Side-chain substitutions in a minibinder against a bacterial carboxypeptidase regulatory-like domain

A methionine lay amid the threonines and arginines of the target site, offering a flexible, nonpolar contact on a largely polar sheet. The target was a bacterial carboxypeptidase regulatory-like domain-containing protein, and its partner a 67-residue minibinder. All structures and binding outcomes described here were computed, not measured.

Target sequence: MGMGKRWRMQGMVGLLASVLVAGCDEAPSANRHEDSCAEPVSLRVSVMSSDGAFVQGATVTATNLESNVSISGMTDERGVTTAVNETLAPSPIRVMATAGTHVSRAERVEWTCEGCHCTPVPDSVTLQLQD

Starting binder: QQQKPGFEFLKQFANDDYYIMVYRQRPNGKKKDDKYFLVIQIGDEIYKIEISEKEAKEIIKILKKLA

Computed backbone of the complex, before any changes:
């Protein structure tokens, strides 16, 4: 394993390979802008307090009933999140919200799958936080 | 009613018949003020019970085994 001290300079020779790759850098971009199949269909979730006000910063949790994997998102300034989408399909989900000590009921949402999309049924829910 | 960041969902289990969740609220961002809750929904009924930290930890162990 004795390397010749004469500059075999493996690093120097090897680094030139990176320059070759730079000439082939064609970042493929999505050429088909009308590709609605690439955009997941979302469930619109609104969260309201017991007093009927929309709640910003509530945590919405969707749980897949087959895998029990959950994802979460937070409601925006309008009390809405679209973080729940068809990536959880086709198994039914249950969706609930929490804010502080308040929780909502977990609502069941199913999917209707056709073509490249699964559409939530219902496609929107309003979660009412309990007192 | 806005919630501060720091509310933490800890563990859940769900199927077609029931939904169970343990979560923690950390008011004022201080651990000494932590509150733990067990939430159970069966059908149209939902129950929320404040529980101790010790109880929350034990329930979480059970929920992890169910998943």
């Amino acid at each position: 394993m004795g390397m010749g001290k004469r500059w075999r300079m493996q690093g120097m020779v090897g680094l030139l390979a990176s320059v070759l790759v730079a000439g082939c850098d064609e970042a493929p971009s999505a050429n088909r802008h009308e590709d609605s199949c690439a955009e997941p269909v979302s469930l619109r979730v609104s969260v309201m307090s017991s007093d009927g006000a929309f709640v910003q910063g509530a945590t919405v949790t969707a749980t897949n009933l087959e895998s029990n994997v959950s994802i979460s998102g937070m409601t925006d300034e309008r009390g809405v999140t679209t973080a729940v989408n068809e990536t959880l399909a086709p198994s039914p989900i249950r969706v609930m919200a929490t804010a502080g000590t308040h929780v909502s009921r977990a609502e069941r949402v199913e999917w209707t799958c056709e073509g490249c999309h699964c559409t939530p049924v219902p496609d929107s829910v309003t979660l009412q936080l309990q007192d | 009613q806005q919630q501060k960041p720091g509310f933490e969902f800890l563990k859940q289990f769900a199927n077609d018949d029931y939904y169970i969740m343990v979560y923690r609220q950390r008011p004022n961002g201080k651990k000494k003020d932590d509150k733990y809750f067990l939430v159970i929904q069966i059908g149209d009924e939902i129950y929320k019970i404040e529980i101790s930290e010790k109880e929350a930890k034990e329930i979480i162990k059970i929920l992890k085994k169910l998943a």

Each step altered the working design, the best binder up to that point, and was judged against it.

Step 1. Binder Gln12, in the first strand, was changed to Val. The glutamine had rested on target Thr63 and hydrogen-bonded to Ser70 and the Asn68 backbone. The substitution was a large gain for predicted binding and was kept. Valine retained only the Thr63 contact, while binder Phe9 reached target Ser72. A compact, strand-favoring side chain probably offered more than exposed hydrogen bonds competing with water.

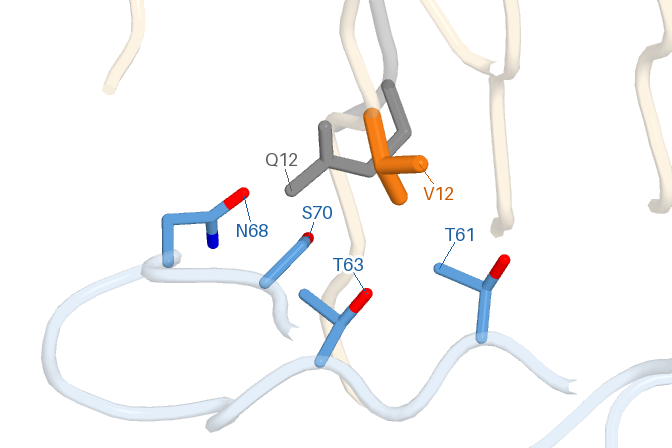
Gln12 to Val near target Thr63, Asn68 and Ser70, with the old side chain gray, the new one orange and target residues blue. The close-ups each come from a single predicted structure, whose polar contacts are dashed; a bond that most other predictions lack is treated as absent in the text.

Step 2. Lys11 to Thr and Ala14 to Ile altered the same strand, where the lysine had grazed target Asn68 and the alanine backbone had hydrogen-bonded to it. The prediction marked the pair as strongly affinity-reducing, and it was dropped. The binder could not be placed reliably, leaving no contacts to interpret.

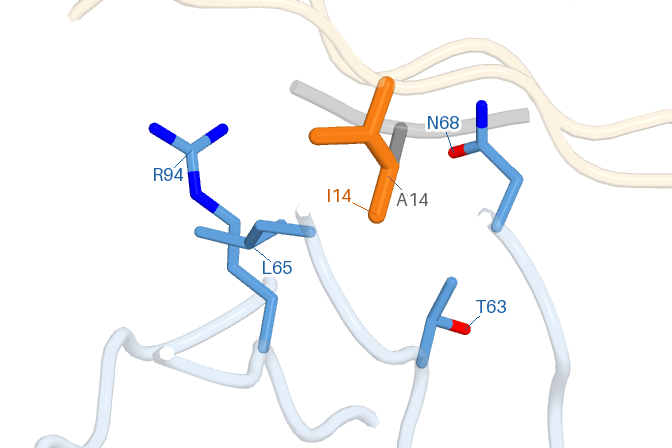
Ala14 to Ile near target Thr63, Leu65, Asn68 and Arg94.

Step 3. Ile46 to Trp and Lys48 to Tyr changed fourth-strand residues that had, respectively, touched target Arg105 and hydrogen-bonded to the Thr101 backbone. The pair was expected to weaken binding and was set aside. Both rings met target Val103, and the tryptophan also touched Arg105 and Gln130. This apparently did not repay the lost hydrogen bond and packing lost elsewhere on target Thr59 and Thr61.

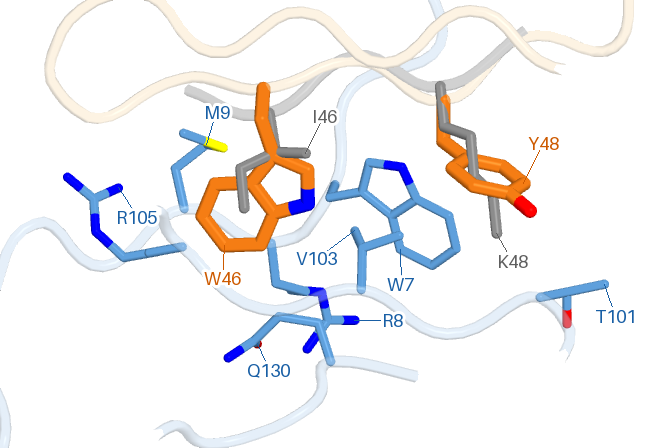
Ile46 to Trp and Lys48 to Tyr near target Thr101, Val103 and Arg105, with the old binder overlaid on the new pose.

Step 4. Tyr19 to Phe removed the hydroxyl from a second-strand ring lying against target Arg94, Met96 and Ala106. This counted as a loss for modelled binding, so tyrosine stayed. Phenylalanine kept all three partners, although binder Met21 left target Thr61. The hydroxyl may have suited the polar surroundings, but the contacts gave no clear explanation.

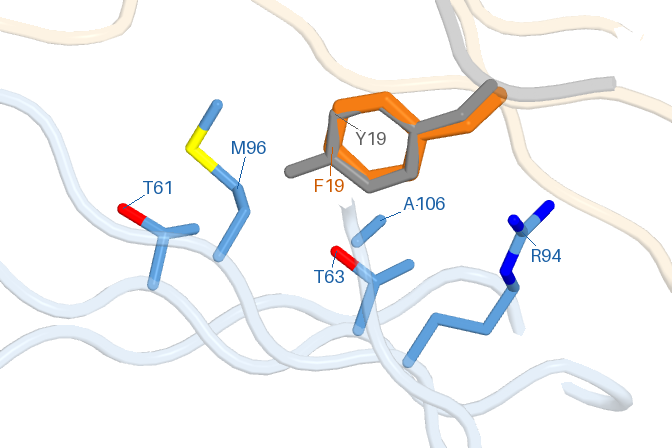
Tyr19 to Phe near target Arg94, Met96 and Ala106.

Step 5. Phe7 to Tyr came with Phe37 to Ala. The former, in the first strand, had covered target Thr59 and Thr98; the latter, in the third, had brushed Thr101. The pair was classed as affinity-reducing in the computation and discarded. The binder shifted, Tyr7 moved to target Thr101 and Val103, and Ala37 had no lasting partner. Either substitution could have caused the shift.

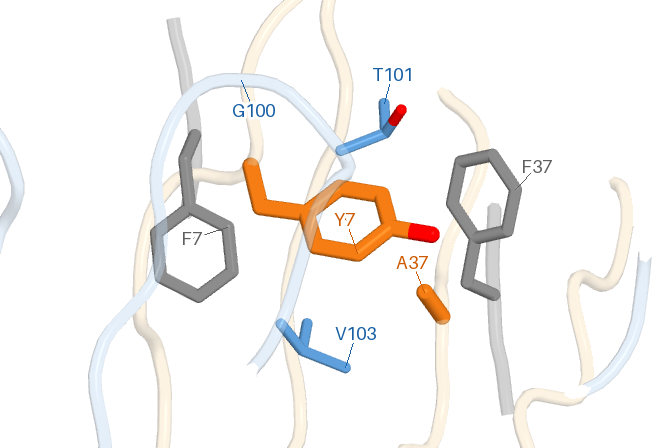
Phe7 to Tyr and Phe37 to Ala near target Gly100, Thr101 and Val103, with the old binder overlaid on the new pose.

Step 6. Asn15 to Tyr and Asp44 to Asn changed loop residues whose backbones had hydrogen-bonded to target Arg94 and Arg105, respectively. Binding was predicted to weaken greatly, and neither was kept. Both bonds survived, though binder Phe13 left target Asn68. Removing a negative charge near arginine may have hurt, but the contacts did not explain so large a loss.

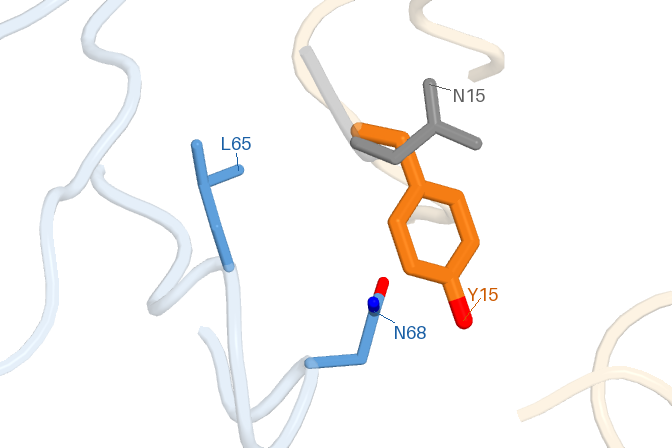
Asn15 to Tyr near target Leu65 and Asn68.

Step 7. Met21 to Leu, in the second strand, accompanied Ile46 to Leu. The methionine had spanned target Thr61 and Met96, and the isoleucine had touched Arg105. The result was a loss for computed binding, and the working design stood. Leu21 reached only target Met96, Leu46 turned to Val103, and binder Phe9 left target Ser70 and Ser72. Leucine perhaps lacked methionine's reach.

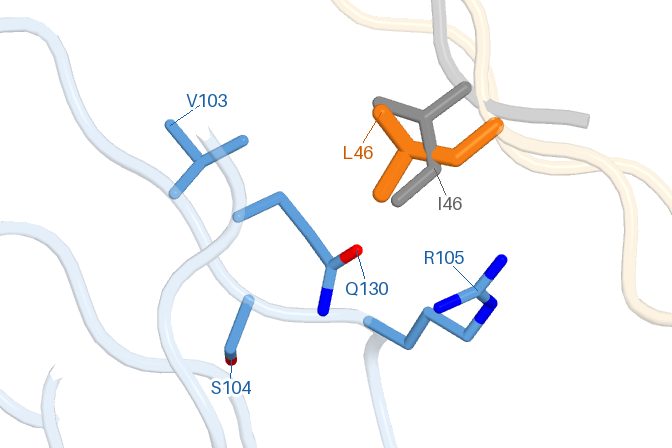
Ile46 to Leu near target Val103 and Arg105.

Step 8. Phe7 to Glu was paired with Gln25 to Tyr in the second strand. The phenylalanine had lain on target Thr59 and Thr98, while the glutamine had skimmed Gly100 and Thr101. The prediction rated the pair strongly affinity-enhancing, and both were carried forward. Glu7 hydrogen-bonded to target Thr59 and the Gly100 backbone and lay along Thr98 to Gly100, while Tyr25 settled on Gly100 and Thr101. Fuller coverage of this loop probably helped, though neither substitution could be credited alone.

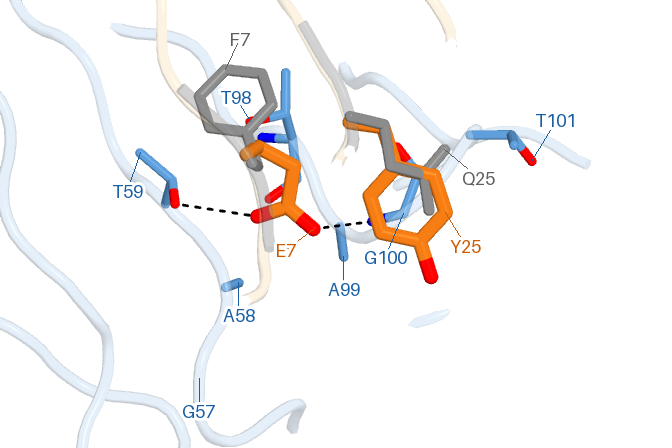
Phe7 to Glu and Gln25 to Tyr near target Thr59, Thr98, Gly100 and Thr101.

Step 9. Ala14 to His enlarged a residue that had met target Asn68 through a backbone hydrogen bond. Binding was expected to be much weaker, so alanine remained. Histidine hydrogen-bonded to target Asn68 and the Leu65 backbone, but binder Asn15 lost its bond to target Arg94, and binder Asp16 its salt bridge to Arg108. The added bulk seemingly displaced the adjoining binder loop.

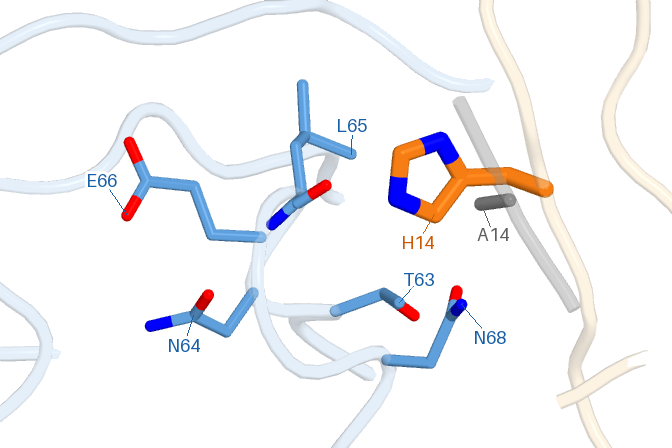
Ala14 to His near target Leu65 and Asn68.

Step 10. Glu7 to Val came with the loop substitution Asp16 to Glu. Glu7 had hydrogen-bonded to target Thr59 and Gly100, and Asp16 had paired with Arg108. The combination was a setback for predicted binding and was dropped. Val7 touched only target Gly100, while Glu16 preserved the salt bridge. Lost hydrogen bonds or the longer, more flexible acid might have been responsible.

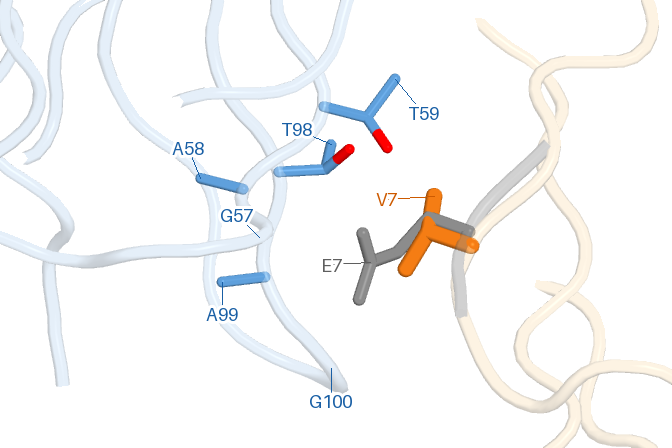
Glu7 to Val near target Thr59, Thr98 and Gly100.

Step 11. Gln41 to Leu replaced a third-strand residue that had touched target Arg105 and Ala106 and hydrogen-bonded to the latter's backbone. It was computed to be roughly affinity-neutral and was not adopted. Leucine kept both neighbors and added target Met96, so nonpolar contact plausibly offset the missing bond.

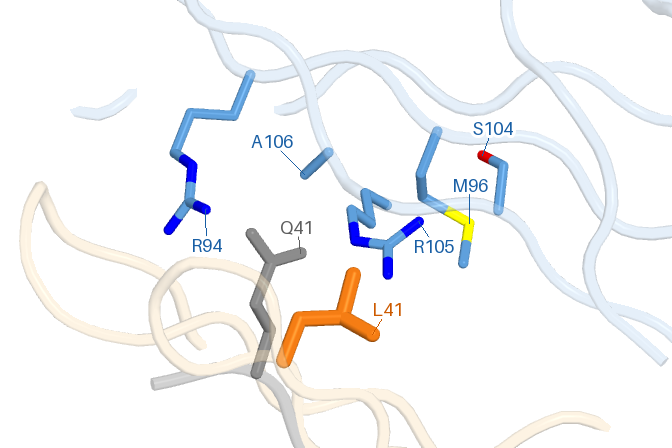
Gln41 to Leu near target Met96, Arg105 and Ala106.

Step 12. Glu7 to Val was combined with Phe9 to Ile in the first strand. The glutamate had linked target Thr59 and Gly100, and the ring had covered Thr61, Ser70 and Ser72. The pair was predicted to strengthen binding and entered the working design. Val7 sat on target Thr98 and Gly100, and Ile9 on Thr59 and Thr61. Two β-branched residues may have steadied the strand against these threonines. The contrast with step 10 suggested that the accompanying substitution mattered.

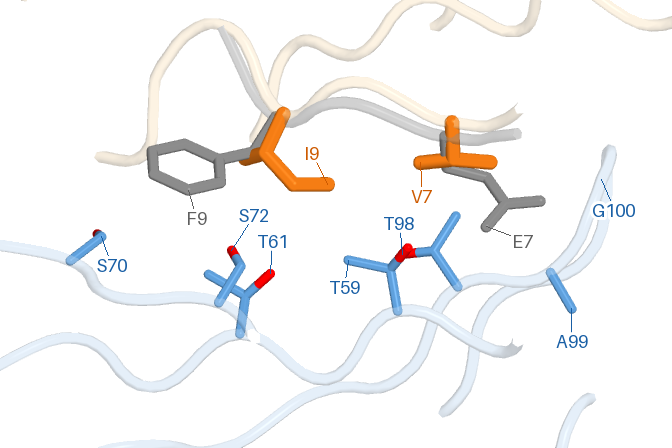
Glu7 to Val and Phe9 to Ile near target Thr59, Thr61, Thr98 and Gly100.

Step 13. Val7 to His and Val12 to Tyr put rings where one valine had met target Thr98 and Gly100, and the other Thr63. This was a large loss for modelled binding, and both valines stayed. His7 touched target Thr98 and Ala99, Tyr12 moved to Ser70, and binder Ile9 lost both threonine partners. The rings probably kept the strand from lying close.

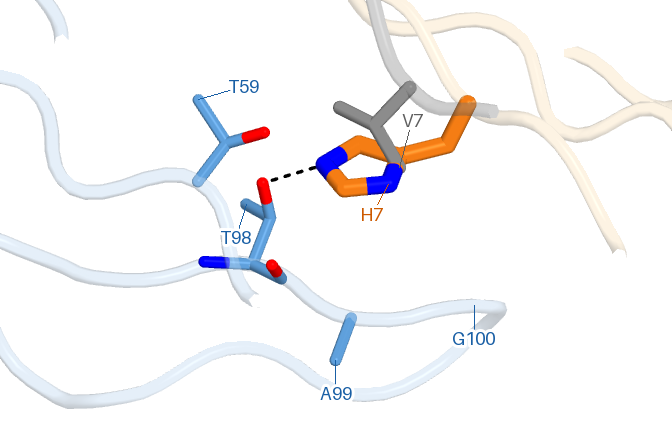
Val7 to His near target Thr98, Ala99 and Gly100.

Step 14. Tyr18 to Arg, in the second strand, accompanied Ile46 to Glu. The tyrosine backbone had hydrogen-bonded to target Arg94, and the isoleucine had lightly touched Met96, Val103 to Arg105, and Gln130. The prediction labelled the pair strongly affinity-reducing, and it was rejected. Glu46 hydrogen-bonded to target Gln130, but Arg18 merely grazed Arg94, possibly reflecting repulsion between like charges.

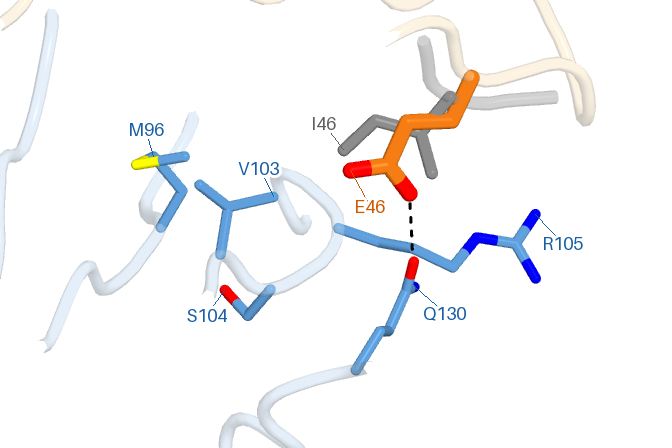
Ile46 to Glu near target Val103, Arg105 and Gln130.

Step 15. Val7 to Lys came with Gln41 to Asn. The valine had rested on target Thr98 and Gly100, while the glutamine had touched Arg105 and bonded to the Ala106 backbone. Weaker binding was expected, and neither was retained. Asn41 kept those contacts and added a hydrogen bond to target Arg94, but Lys7 found no stable partner and binder Ile9 left its threonines. Loosening of the first strand probably outweighed the new bond.

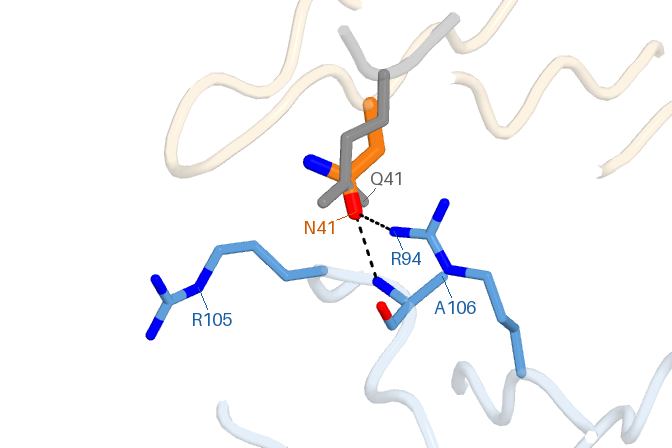
Gln41 to Asn near target Arg94, Arg105 and Ala106.

Step 16. Ala14 to Leu was joined by Tyr23 to His in the second strand. The alanine backbone had bonded to target Asn68; the tyrosine had covered Thr98 and Val103 and bonded to the Gly100 backbone. The pair was a large loss for predicted binding and was discarded. Leu14 traded its bond for packing on target Thr63 and Arg94, His23 scarcely reached the target, and binder Val12 left Thr63. Crowding at one position and lost reach at the other may both have contributed.

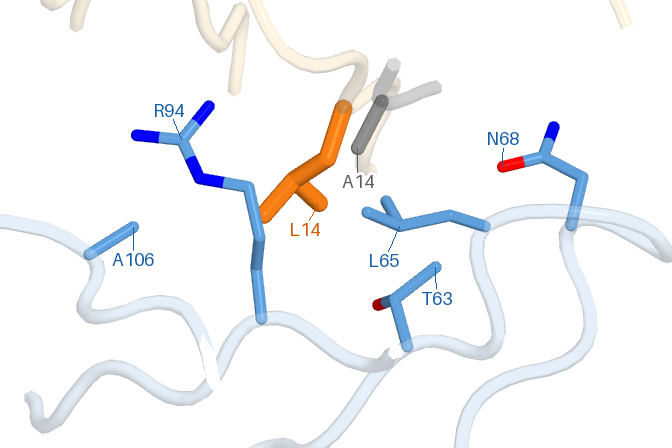
Ala14 to Leu near target Thr63, Asn68 and Arg94.

The best design overall came from step 12 and differed from the start by carrying Val7, Ile9, Val12 and Tyr25. It was predicted to bind far better, with a confidently modelled interface.

Final binder: QQQKPGVEILKVFANDDYYIMVYRYRPNGKKKDDKYFLVIQIGDEIYKIEISEKEAKEIIKILKKLA

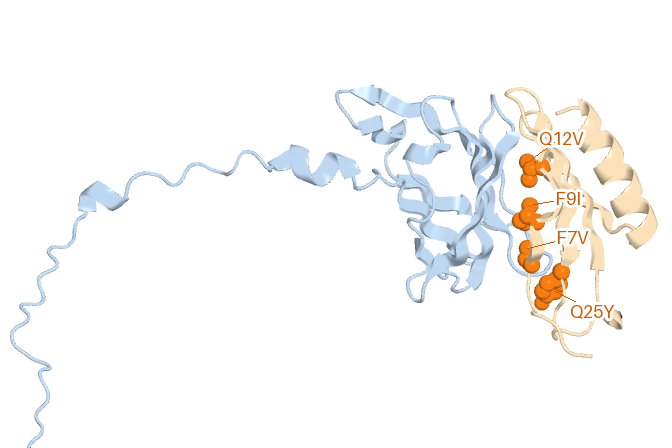
The final complex, with the target pale blue, the binder pale orange and side chains that differ from the start as orange spheres.

The predictions favored compact, β-branched side chains at binder positions 7, 9 and 12, facing target Thr98, Thr59, Thr61 and Thr63, although glutamate was also accommodated at 7 and only Val12 was tested alone. They favored tyrosine at 19 over target Met96, and the best design placed Tyr23 and Tyr25 against the target's Gly100 loop. Polar anchors ran from the binder backbone at 14, 15, 18 and 44 to target Asn68, Arg94 and Arg105, and from binder Asp16 to target Arg108. Binder position 41 tolerated glutamine or leucine.

The predictions disfavored every variant that enlarged binder Ala14. On the weaker evidence of paired substitutions, they also disfavored a ring at 12, lysine at 7, arginine at 18 and replacement of Ile46. New contacts seldom helped when they came at the cost of existing ones nearby.